Reading a minibinder interface on a Penaeus IRE1-like protein

How can a small protein grip a surface that mixes greasy side chains with acidic ones? Covering nonpolar groups releases water, but covering a carboxylate is costly unless it gains a polar partner. This site, on a serine/threonine-protein kinase/endoribonuclease IRE1-like protein from Penaeus, poses that problem to an 80-residue helical minibinder. All structures and binding effects here come from computation rather than experiment.

Target sequence: MEFCAGKTLTAMMKGKAPVGTILRGMHDLALKVREIHQAGFAHNDLKPDNVILETSTDGAVRARMIDFGLCTRLGVSPGFEGKPEGHRHVAPELLRRGVATVESDTFSLGILLRLVLGTYASSFPEKDFELLHLAEAMICPDPHWRPRFQMCLEVLADNRDAPRRESGEEGL

Starting binder: SRLERIIFFGQHIIHKAKRMLDNGVDPEEVEEYLQRELRRLRKYAGDFSDEEIEEIRDALVELLDEFGFDSVSILEDFIN

This is the structural model for those sequences.
């Protein structure tokens, strides 16, 4: 399997990459984030500009994270308290002197997923129940009520290849 | 499993309703939100067995009762 040079998630969405490519990338990103968590860290800076999507000739998609400068050991404060309100991807508890957790990265990934769902809104009708509710649950202000990370992986895996209409298509 | 995910999403809907009440949303509006979203969940779970639907309902009743909602009224359409 050979991968071509990729683009940031921002550039991929601006260029209207197929929604299936984006969702396969989101699932692989979540797998990579789990690897970071298993190593004892949180990424803390999950946003579209920090994610590269690479595609292979056989249609596989690989995510790469490109900035680990805010990566922090789980249970340690990344130092976000008192930061300007422009940190929309940062979990609210981190802005209030919280510590880096799986749940704070879950929130950031949820913000990313919500952006994808919004950018490709015509591809996610009401019947896409799981993805729509997953994104909303991931950004719950209370970290205890966010989905377990494994559940996020399962929903993404089961929904990444569902048939969907691309932007501008009509019918069914 | 898909059953566990549906139970979680139902519980998330109920927790959001509780947050709405705690933030001062009109209780009648909160009940309308609960009924609407739990009907959508029931439609989405339409391919589950009667046993699975009862398991989902039982989990939602438990949380609704914990938060002080009228589970009988809110889940009236769930079994049907």
């Amino acid at each position: 399997m050979e991968f071509c040079a990729g683009k940031t998630l921002t550039a991929m969405m601006k260029g209207k990459a197929p929604v299936g490519t984006i969702l396969r990338g989101m699932h692989d990103l979540a797998l990579k984030v789990r690897e970071i968590h298993q190593a004892g860290f949180a990424h803390n800076d999950l946003k579209p500009d920090n994610v590269i999507l690479e595609t292979s000739t056989d249609g596989a998609v690989r995510a790469r994270m490109i900035d680990f400068g805010l990566c922090t050991r789980l249970g340690v404060s990344p130092g976000f308290e008192g930061k300007p309100e422009g940190h929309r991807h940062v979990a609210p508890e981190l802005l209030r002197r919280g510590v880096a957790t799986v749940e704070s990265d879950t929130f950031s990934l949820g913000i990313l997923l919500r952006l994808v769902l919004g950018t490709y809104a015509s591809s996610f009708p009401e019947k896409d129940f799981e993805l729509l509710h997953l994104a909303e649950a991931m950004i719950c202000p209370d970290p205890h009520w966010r989905p377990r990370f494994q559940m996020c992986l399962e929903v993404l895996a089961d929904n990444r290849d569902a048939p969907r209409r691309e932007s501008g298509e009509e019918g069914l | 499993s898909r059953l566990e995910r549906i139970i979680f999403f139902g519980q998330h809907i109920i927790h959001k309703a509780k947050r709405m009440l705690d933030n001062g949303v009109d209780p009648e509006e909160v009940e309308e939100y609960l009924q609407r979203e739990l009907r959508r969940l029931r439609k989405y779970a339409g391919d589950f067995s009667d046993e699975e639907i009862e398991e989902i309902r039982d989990a939602l009743v438990e949380l609704l009762d914990e938060f002080g909602f009228d589970s009988v009224s809110i889940l009236e359409d769930f079994i049907n």

Residues numbered above 80 here are the target's, and the rest are the binder's. Each variant is made from, and compared with, the best design so far, called the incumbent.

What is the expected binding outcome of Y44->R? On helix 2, Y44 lies against target F129 and E130 and hydrogen-bonds to E130.

Result: Diminished binding is predicted. R44 keeps only F129, and H15 loses its hydrogen bond to W145. Despite its charge, arginine forms no salt bridge with E130, so the ring seems the better fit.

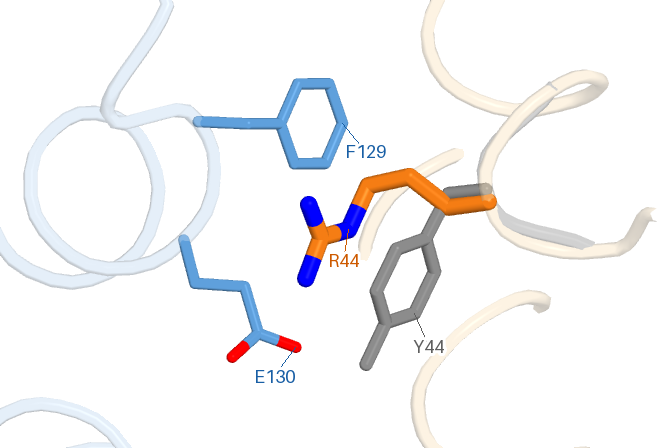
Y44->R beside target F129 and E130, with the old binder laid onto the new pose (old side chain gray, new orange, target blue). In every panel, a dashed line is a polar contact in that particular model; the description keeps to bonds found in a majority of the models.

Is complex formation favoured by F8->L, I13->T and L41->Q? On helix 1, F8 contacts target A137, R146, P147 and M151, and I13 contacts H133. L41, on helix 2, meets F129.

Result: Strongly disfavoured in the prediction. L8 reaches only P147 and M151, T13 loses H133, and Q41 retains F129. New polar contacts, including a salt bridge from E4 to R148, apparently cannot offset the lost packing and the broken K16–E136 and E37–H133 links.

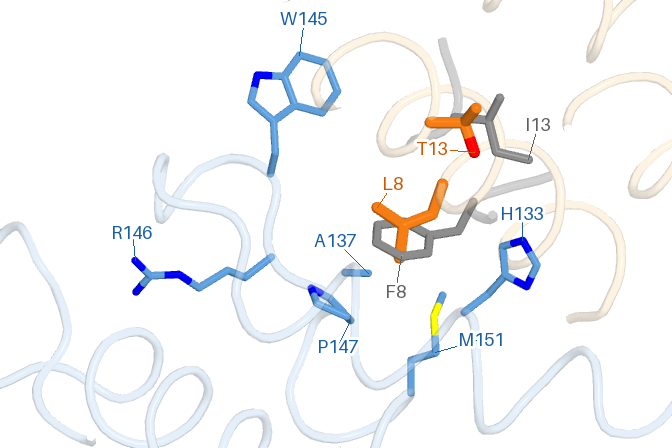
F8->L and I13->T near target H133, A137, P147 and M151.

Is the effect of F8->L alone on affinity positive, negative or null? This singles out the ring among A137, R146, P147 and M151.

Result: Predicted to be strongly negative. Leucine lets go of A137 and R146, although Q11 gains W145. It is hydrophobic too, but probably too small to span this patch.

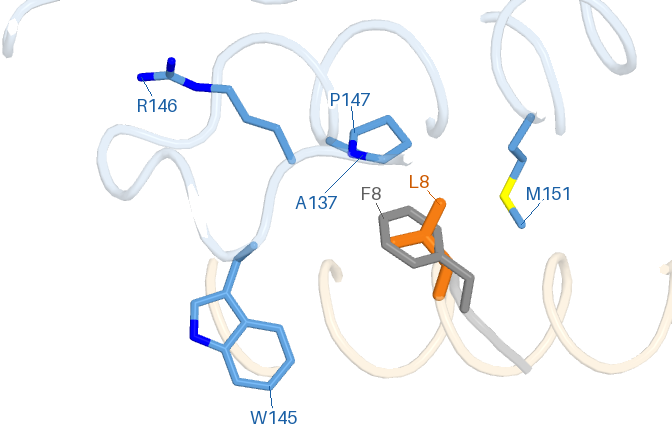
F8->L near target A137, R146, P147 and M151.

Is R19->M worth synthesizing for tighter binding? R19, on helix 1, only grazes target C140 and P141.

Result: Yes, likely worth it, as predicted binding improves. M19 rests on P141, whose nonpolar ring plausibly suits an uncharged neighbour. This variant becomes the incumbent.

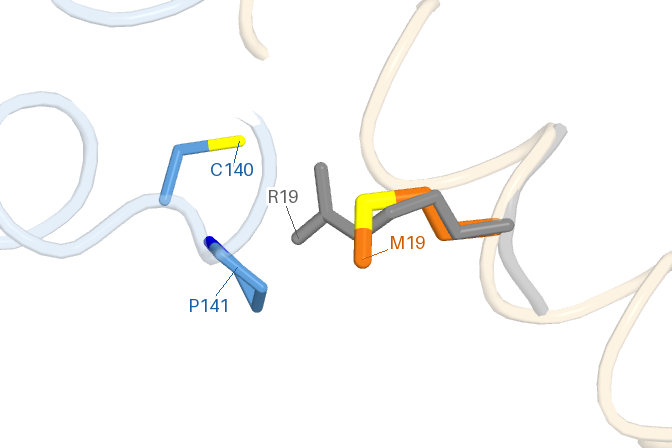
R19->M beside target C140 and P141.

What binding outcome is expected from F9->Q, Q11->M and K16->M, all on helix 1? F9 contacts target F129, E130, H133 and L134, while Q11 brushes W145 and K16 brushes E136.

Result: Much weaker binding is expected. Q9 holds only H133, M11 stays marginal and M16 has no steady partner. I13 and E37 also lose H133. The missing ring is a likely cause, though it is not tested alone.

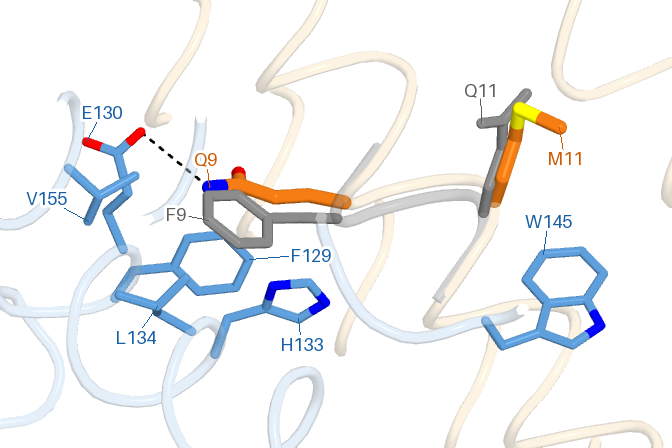
F9->Q and Q11->M near target F129, H133, L134 and W145.

Do H15->S, E37->N and L63->A favour or disfavour the complex? H15 on helix 1 and L63 on helix 3 both contact target W145, H15 adding a hydrogen bond. E37, on helix 2, hydrogen-bonds to H133.

Result: Heavily disfavoured, by computation. Both hydrogen bonds disappear, S15 and N37 make only glancing contact, and A63 makes no lasting one. Shorter side chains probably leave W145 and H133 poorly served.

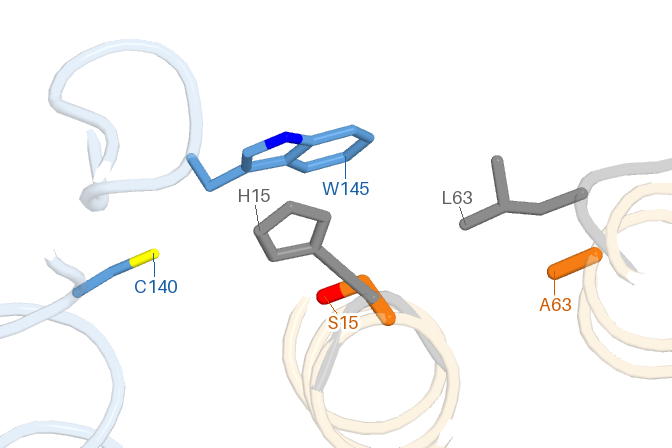
H15->S and L63->A near target C140 and W145.

How does R5->Q affect affinity? R5, on helix 1, forms salt bridges with target E130 and D158, lies against M151 and V155, and hydrogen-bonds to the E154 backbone.

Result: The predicted effect is large and negative. Q5 keeps only V155. R2 picks up E130, but this seems a poor substitute for one cation pairing with both acids.

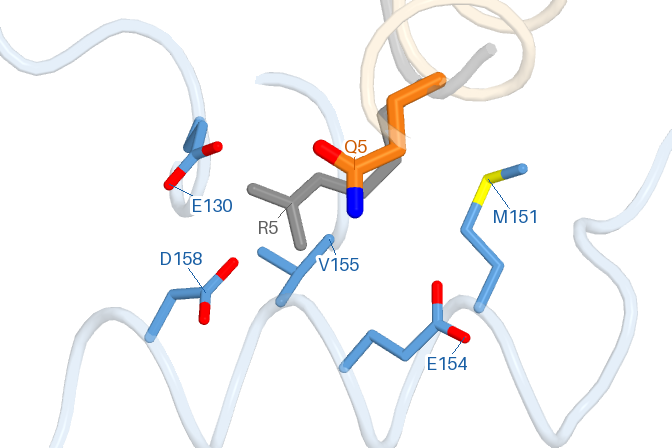
R5->Q among target E130, M151, V155 and D158.

Is a variant with L38->F, F48->L and I79->E worth making? L38 is on helix 2, the others are in loops, and none steadily touches the target.

Result: Likely yes, since modelled binding improves. The new residues also stay off the target, and the only gain is R5 resting against E154. Contacts do little to explain this, and no single mutation can be credited. All three join M19 in the incumbent.

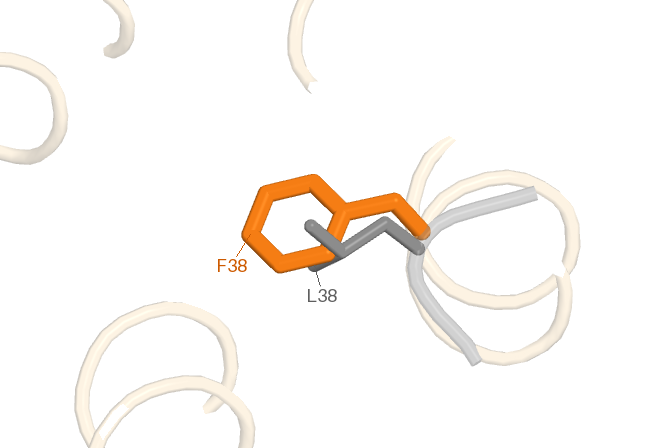
L38->F, with no target residue close enough to draw.

What is the expected outcome of R5->K, E37->T and L63->E? R5 bridges target E130 and D158 and contacts M151, E154 and V155. E37 bonds to H133, and L63 touches W145.

Result: Predicted binding is greatly diminished. K5 keeps both salt bridges, but T37 and E63 lose the target, and F8, F9 and I13 each shed a contact. The damage may therefore stem from positions 37 and 63.

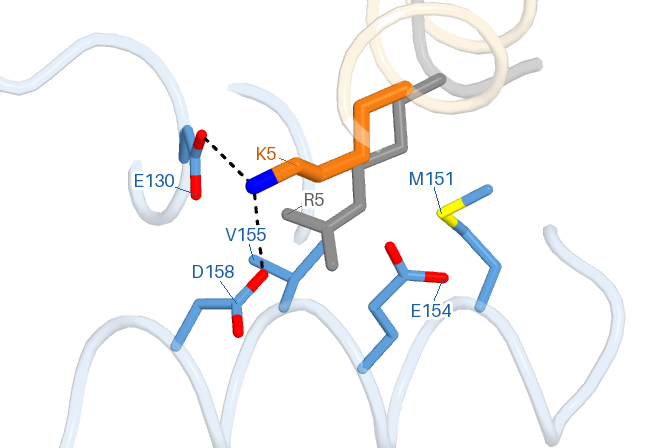
R5->K among target E130, M151, E154 and D158.

Is the complex favoured by R5->L, F8->A and F9->N? R5 pairs with target E130 and D158, F8 covers the patch around P147, and F9 covers that around L134.

Result: Strongly disfavoured in the model, which finds no reliable binding arrangement. Removing the charge and both rings presumably leaves helix 1 little to hold with.

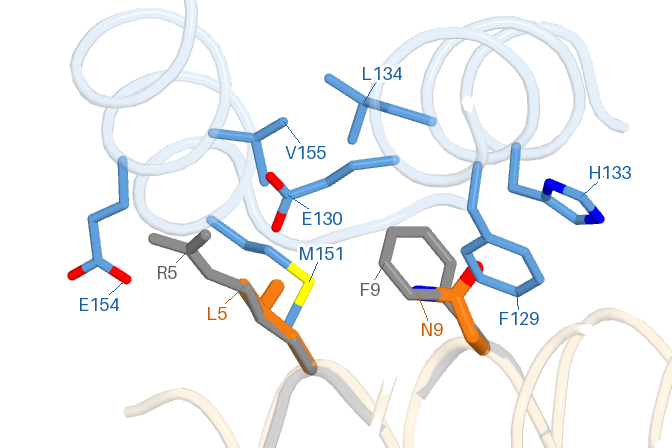
R5->L and F9->N laid onto the earlier pose, near target F129, E130, L134 and M151.

Are E4->D, L41->A and Y44->K together positive, negative or null for affinity? E4, on helix 1, skims target M151. L41 and Y44 share F129, and Y44 bonds to E130.

Result: Negative, as predicted affinity falls. A41 and K44 still reach F129 and D4 stays peripheral, but K44 touches E130 without a hydrogen bond. Losing that bond and the ring may outweigh new contacts from F9, H12 and I13.

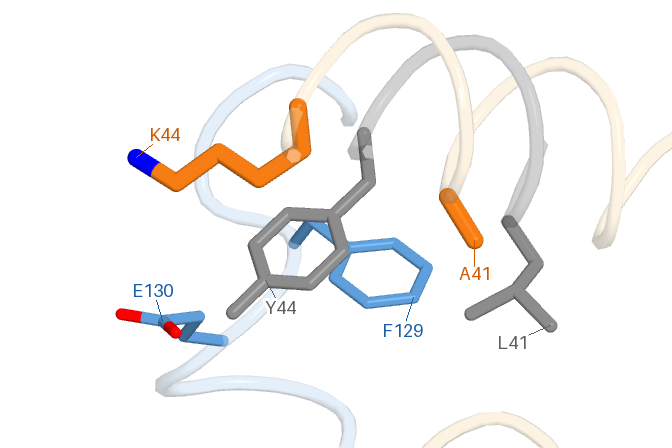
Y44->K and L41->A beside target F129 and E130.

Is E4->D alone worth synthesizing? E4 has only its slight contact with target M151.

Result: Probably not; predicted binding looks unchanged. D4 is equally marginal, which suggests that the previous loss comes from helix 2. The incumbent keeps E4.

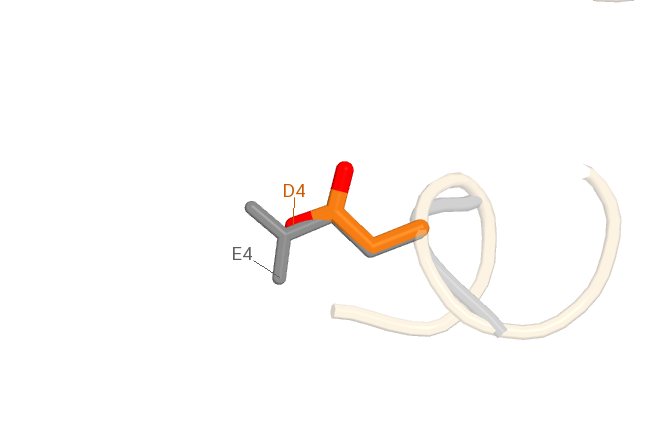
E4->D, with no target residue near enough to show.

What is expected from F8->L in the present incumbent? F8 still spans target A137, R146, P147 and M151.

Result: Modelled binding is much weaker. L8 again holds only P147 and M151, and R5 loses its bond to the E154 backbone. The gains made elsewhere do not appear to make the ring dispensable.

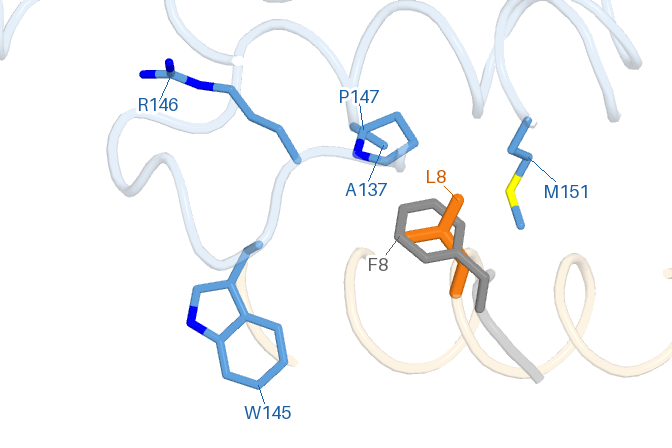
F8->L in this incumbent, near target A137, R146, P147 and M151.

Is complex formation favoured by R5->D, F8->K and R40->E? R5 pairs with target E130 and D158, and F8 adjoins R146. R40, on helix 2, bonds to the E126 backbone and touches F129.

Result: Predicted to be strongly disfavoured, with no dependable placement of the binder. Repulsion is plausible, because two new acids face acidic regions and lysine lands near R146.

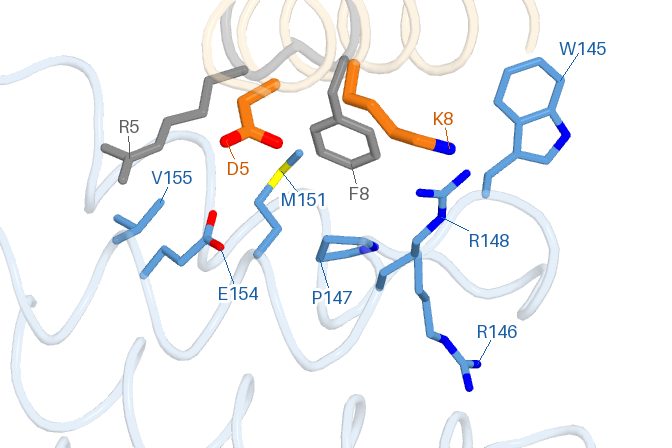
R5->D and F8->K laid onto the earlier pose, near target R146, P147, M151 and E154.

What is the effect on affinity of F8->Y, F9->K and Y44->V? F8 sits by target A137 and P147, while F9 and Y44 both contact F129 and E130.

Result: Strongly negative in the computation, and the binder finds no trustworthy position. Stripping two rings from F129 may be responsible, so tyrosine at position 8 cannot be judged separately.

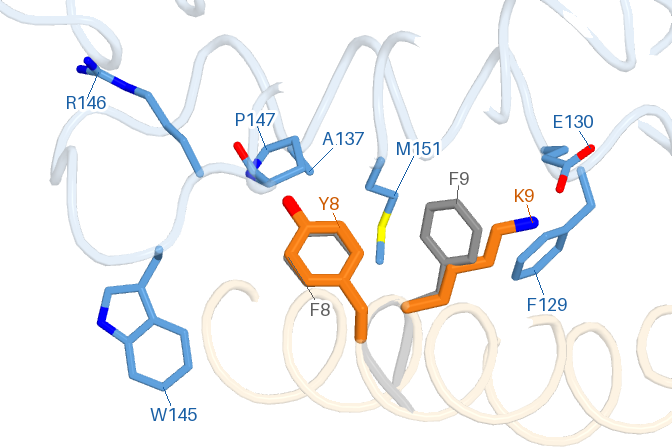
F8->Y and F9->K laid onto the earlier pose, near target F129, E130, A137 and P147.

Is Y44->K by itself worth making? Y44 lies against target F129 and hydrogen-bonds to E130.

Result: No, it is predicted to bind more weakly. K44 touches both but makes neither a hydrogen bond nor a salt bridge, and R5 loses M151 and its E154 backbone bond. As with arginine, a flexible cation seems unable to replace tyrosine.

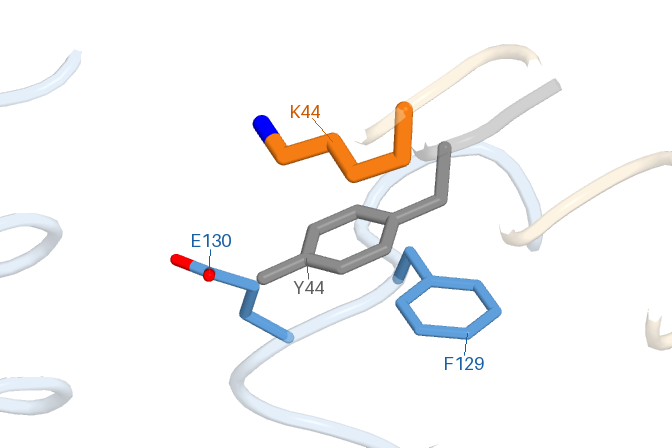
Y44->K beside target F129 and E130.

What binding outcome is expected from F8->W, Q11->I and R40->S? F8 contacts target A137, R146, P147 and M151, Q11 grazes W145, and R40 touches F129 and bonds to the E126 backbone.

Result: Diminished binding is expected. W8 retains all but R146, I11 settles against W145, and S40 keeps F129 but loses the bond. The drop is smaller than with F8->L, perhaps because a ring remains, though the accompanying mutations blur the comparison.

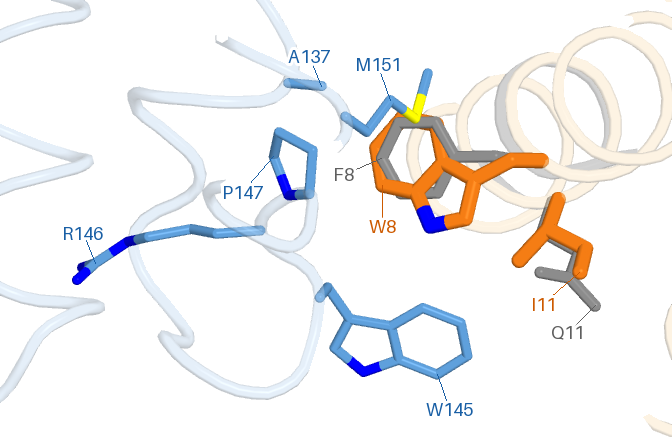
F8->W and Q11->I near target A137, W145, P147 and M151.

Is the complex favoured or disfavoured by R5->K alone? R5 bridges target E130 and D158 and contacts M151, E154 and V155.

Result: Neither; predicted formation is about the same, and R5 stays. K5 keeps both salt bridges and M151 while giving up E154 and V155. Set beside R5->Q, this suggests that charge matters most here. It also points to E37->T and L63->E in the earlier triple variant.

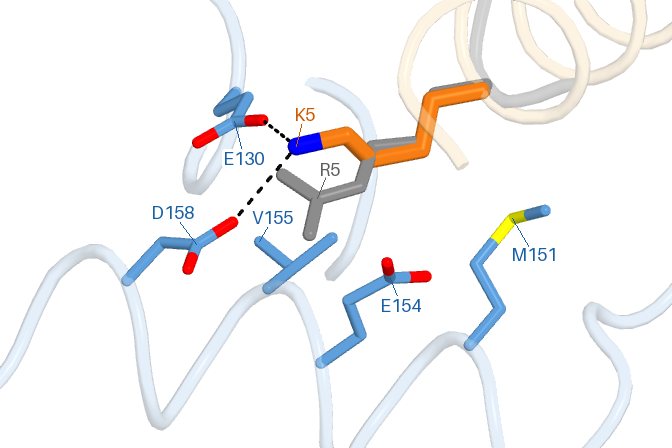
R5->K alone among target E130, M151 and D158.

The best design carries R19->M, L38->F, F48->L and I79->E. It is predicted to bind far better than the start, with a confidently modelled interface.

Final binder: SRLERIIFFGQHIIHKAKMMLDNGVDPEEVEEYLQREFRRLRKYAGDLSDEEIEEIRDALVELLDEFGFDSVSILEDFEN

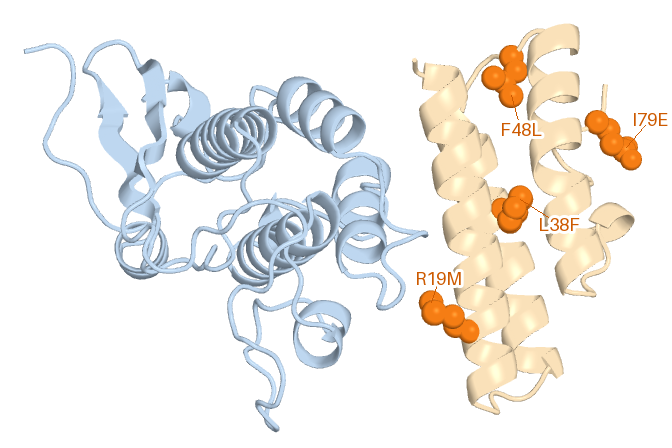
The final complex, with the target pale blue, the binder pale orange and the changed side chains as orange spheres.

What does this target want from a binder? The predictions favour a long cation at position 5, arginine or lysine, between target E130 and D158. They favour phenylalanine at 8 across A137, R146, P147 and M151, and tyrosine at 44 against F129 and E130. Methionine is preferred to arginine at 19, although its P141 contact is not prominent in the final model.

Combined mutations give less direct support for keeping F9 against F129, H133 and L134, E37 bonded to H133, and H15 and L63 around W145, which F67 also touches in the final design. The predictions argue against shrinking the aromatic anchors, removing or reversing the charge at 5, and swapping Y44 for a cation merely because an acid is nearby.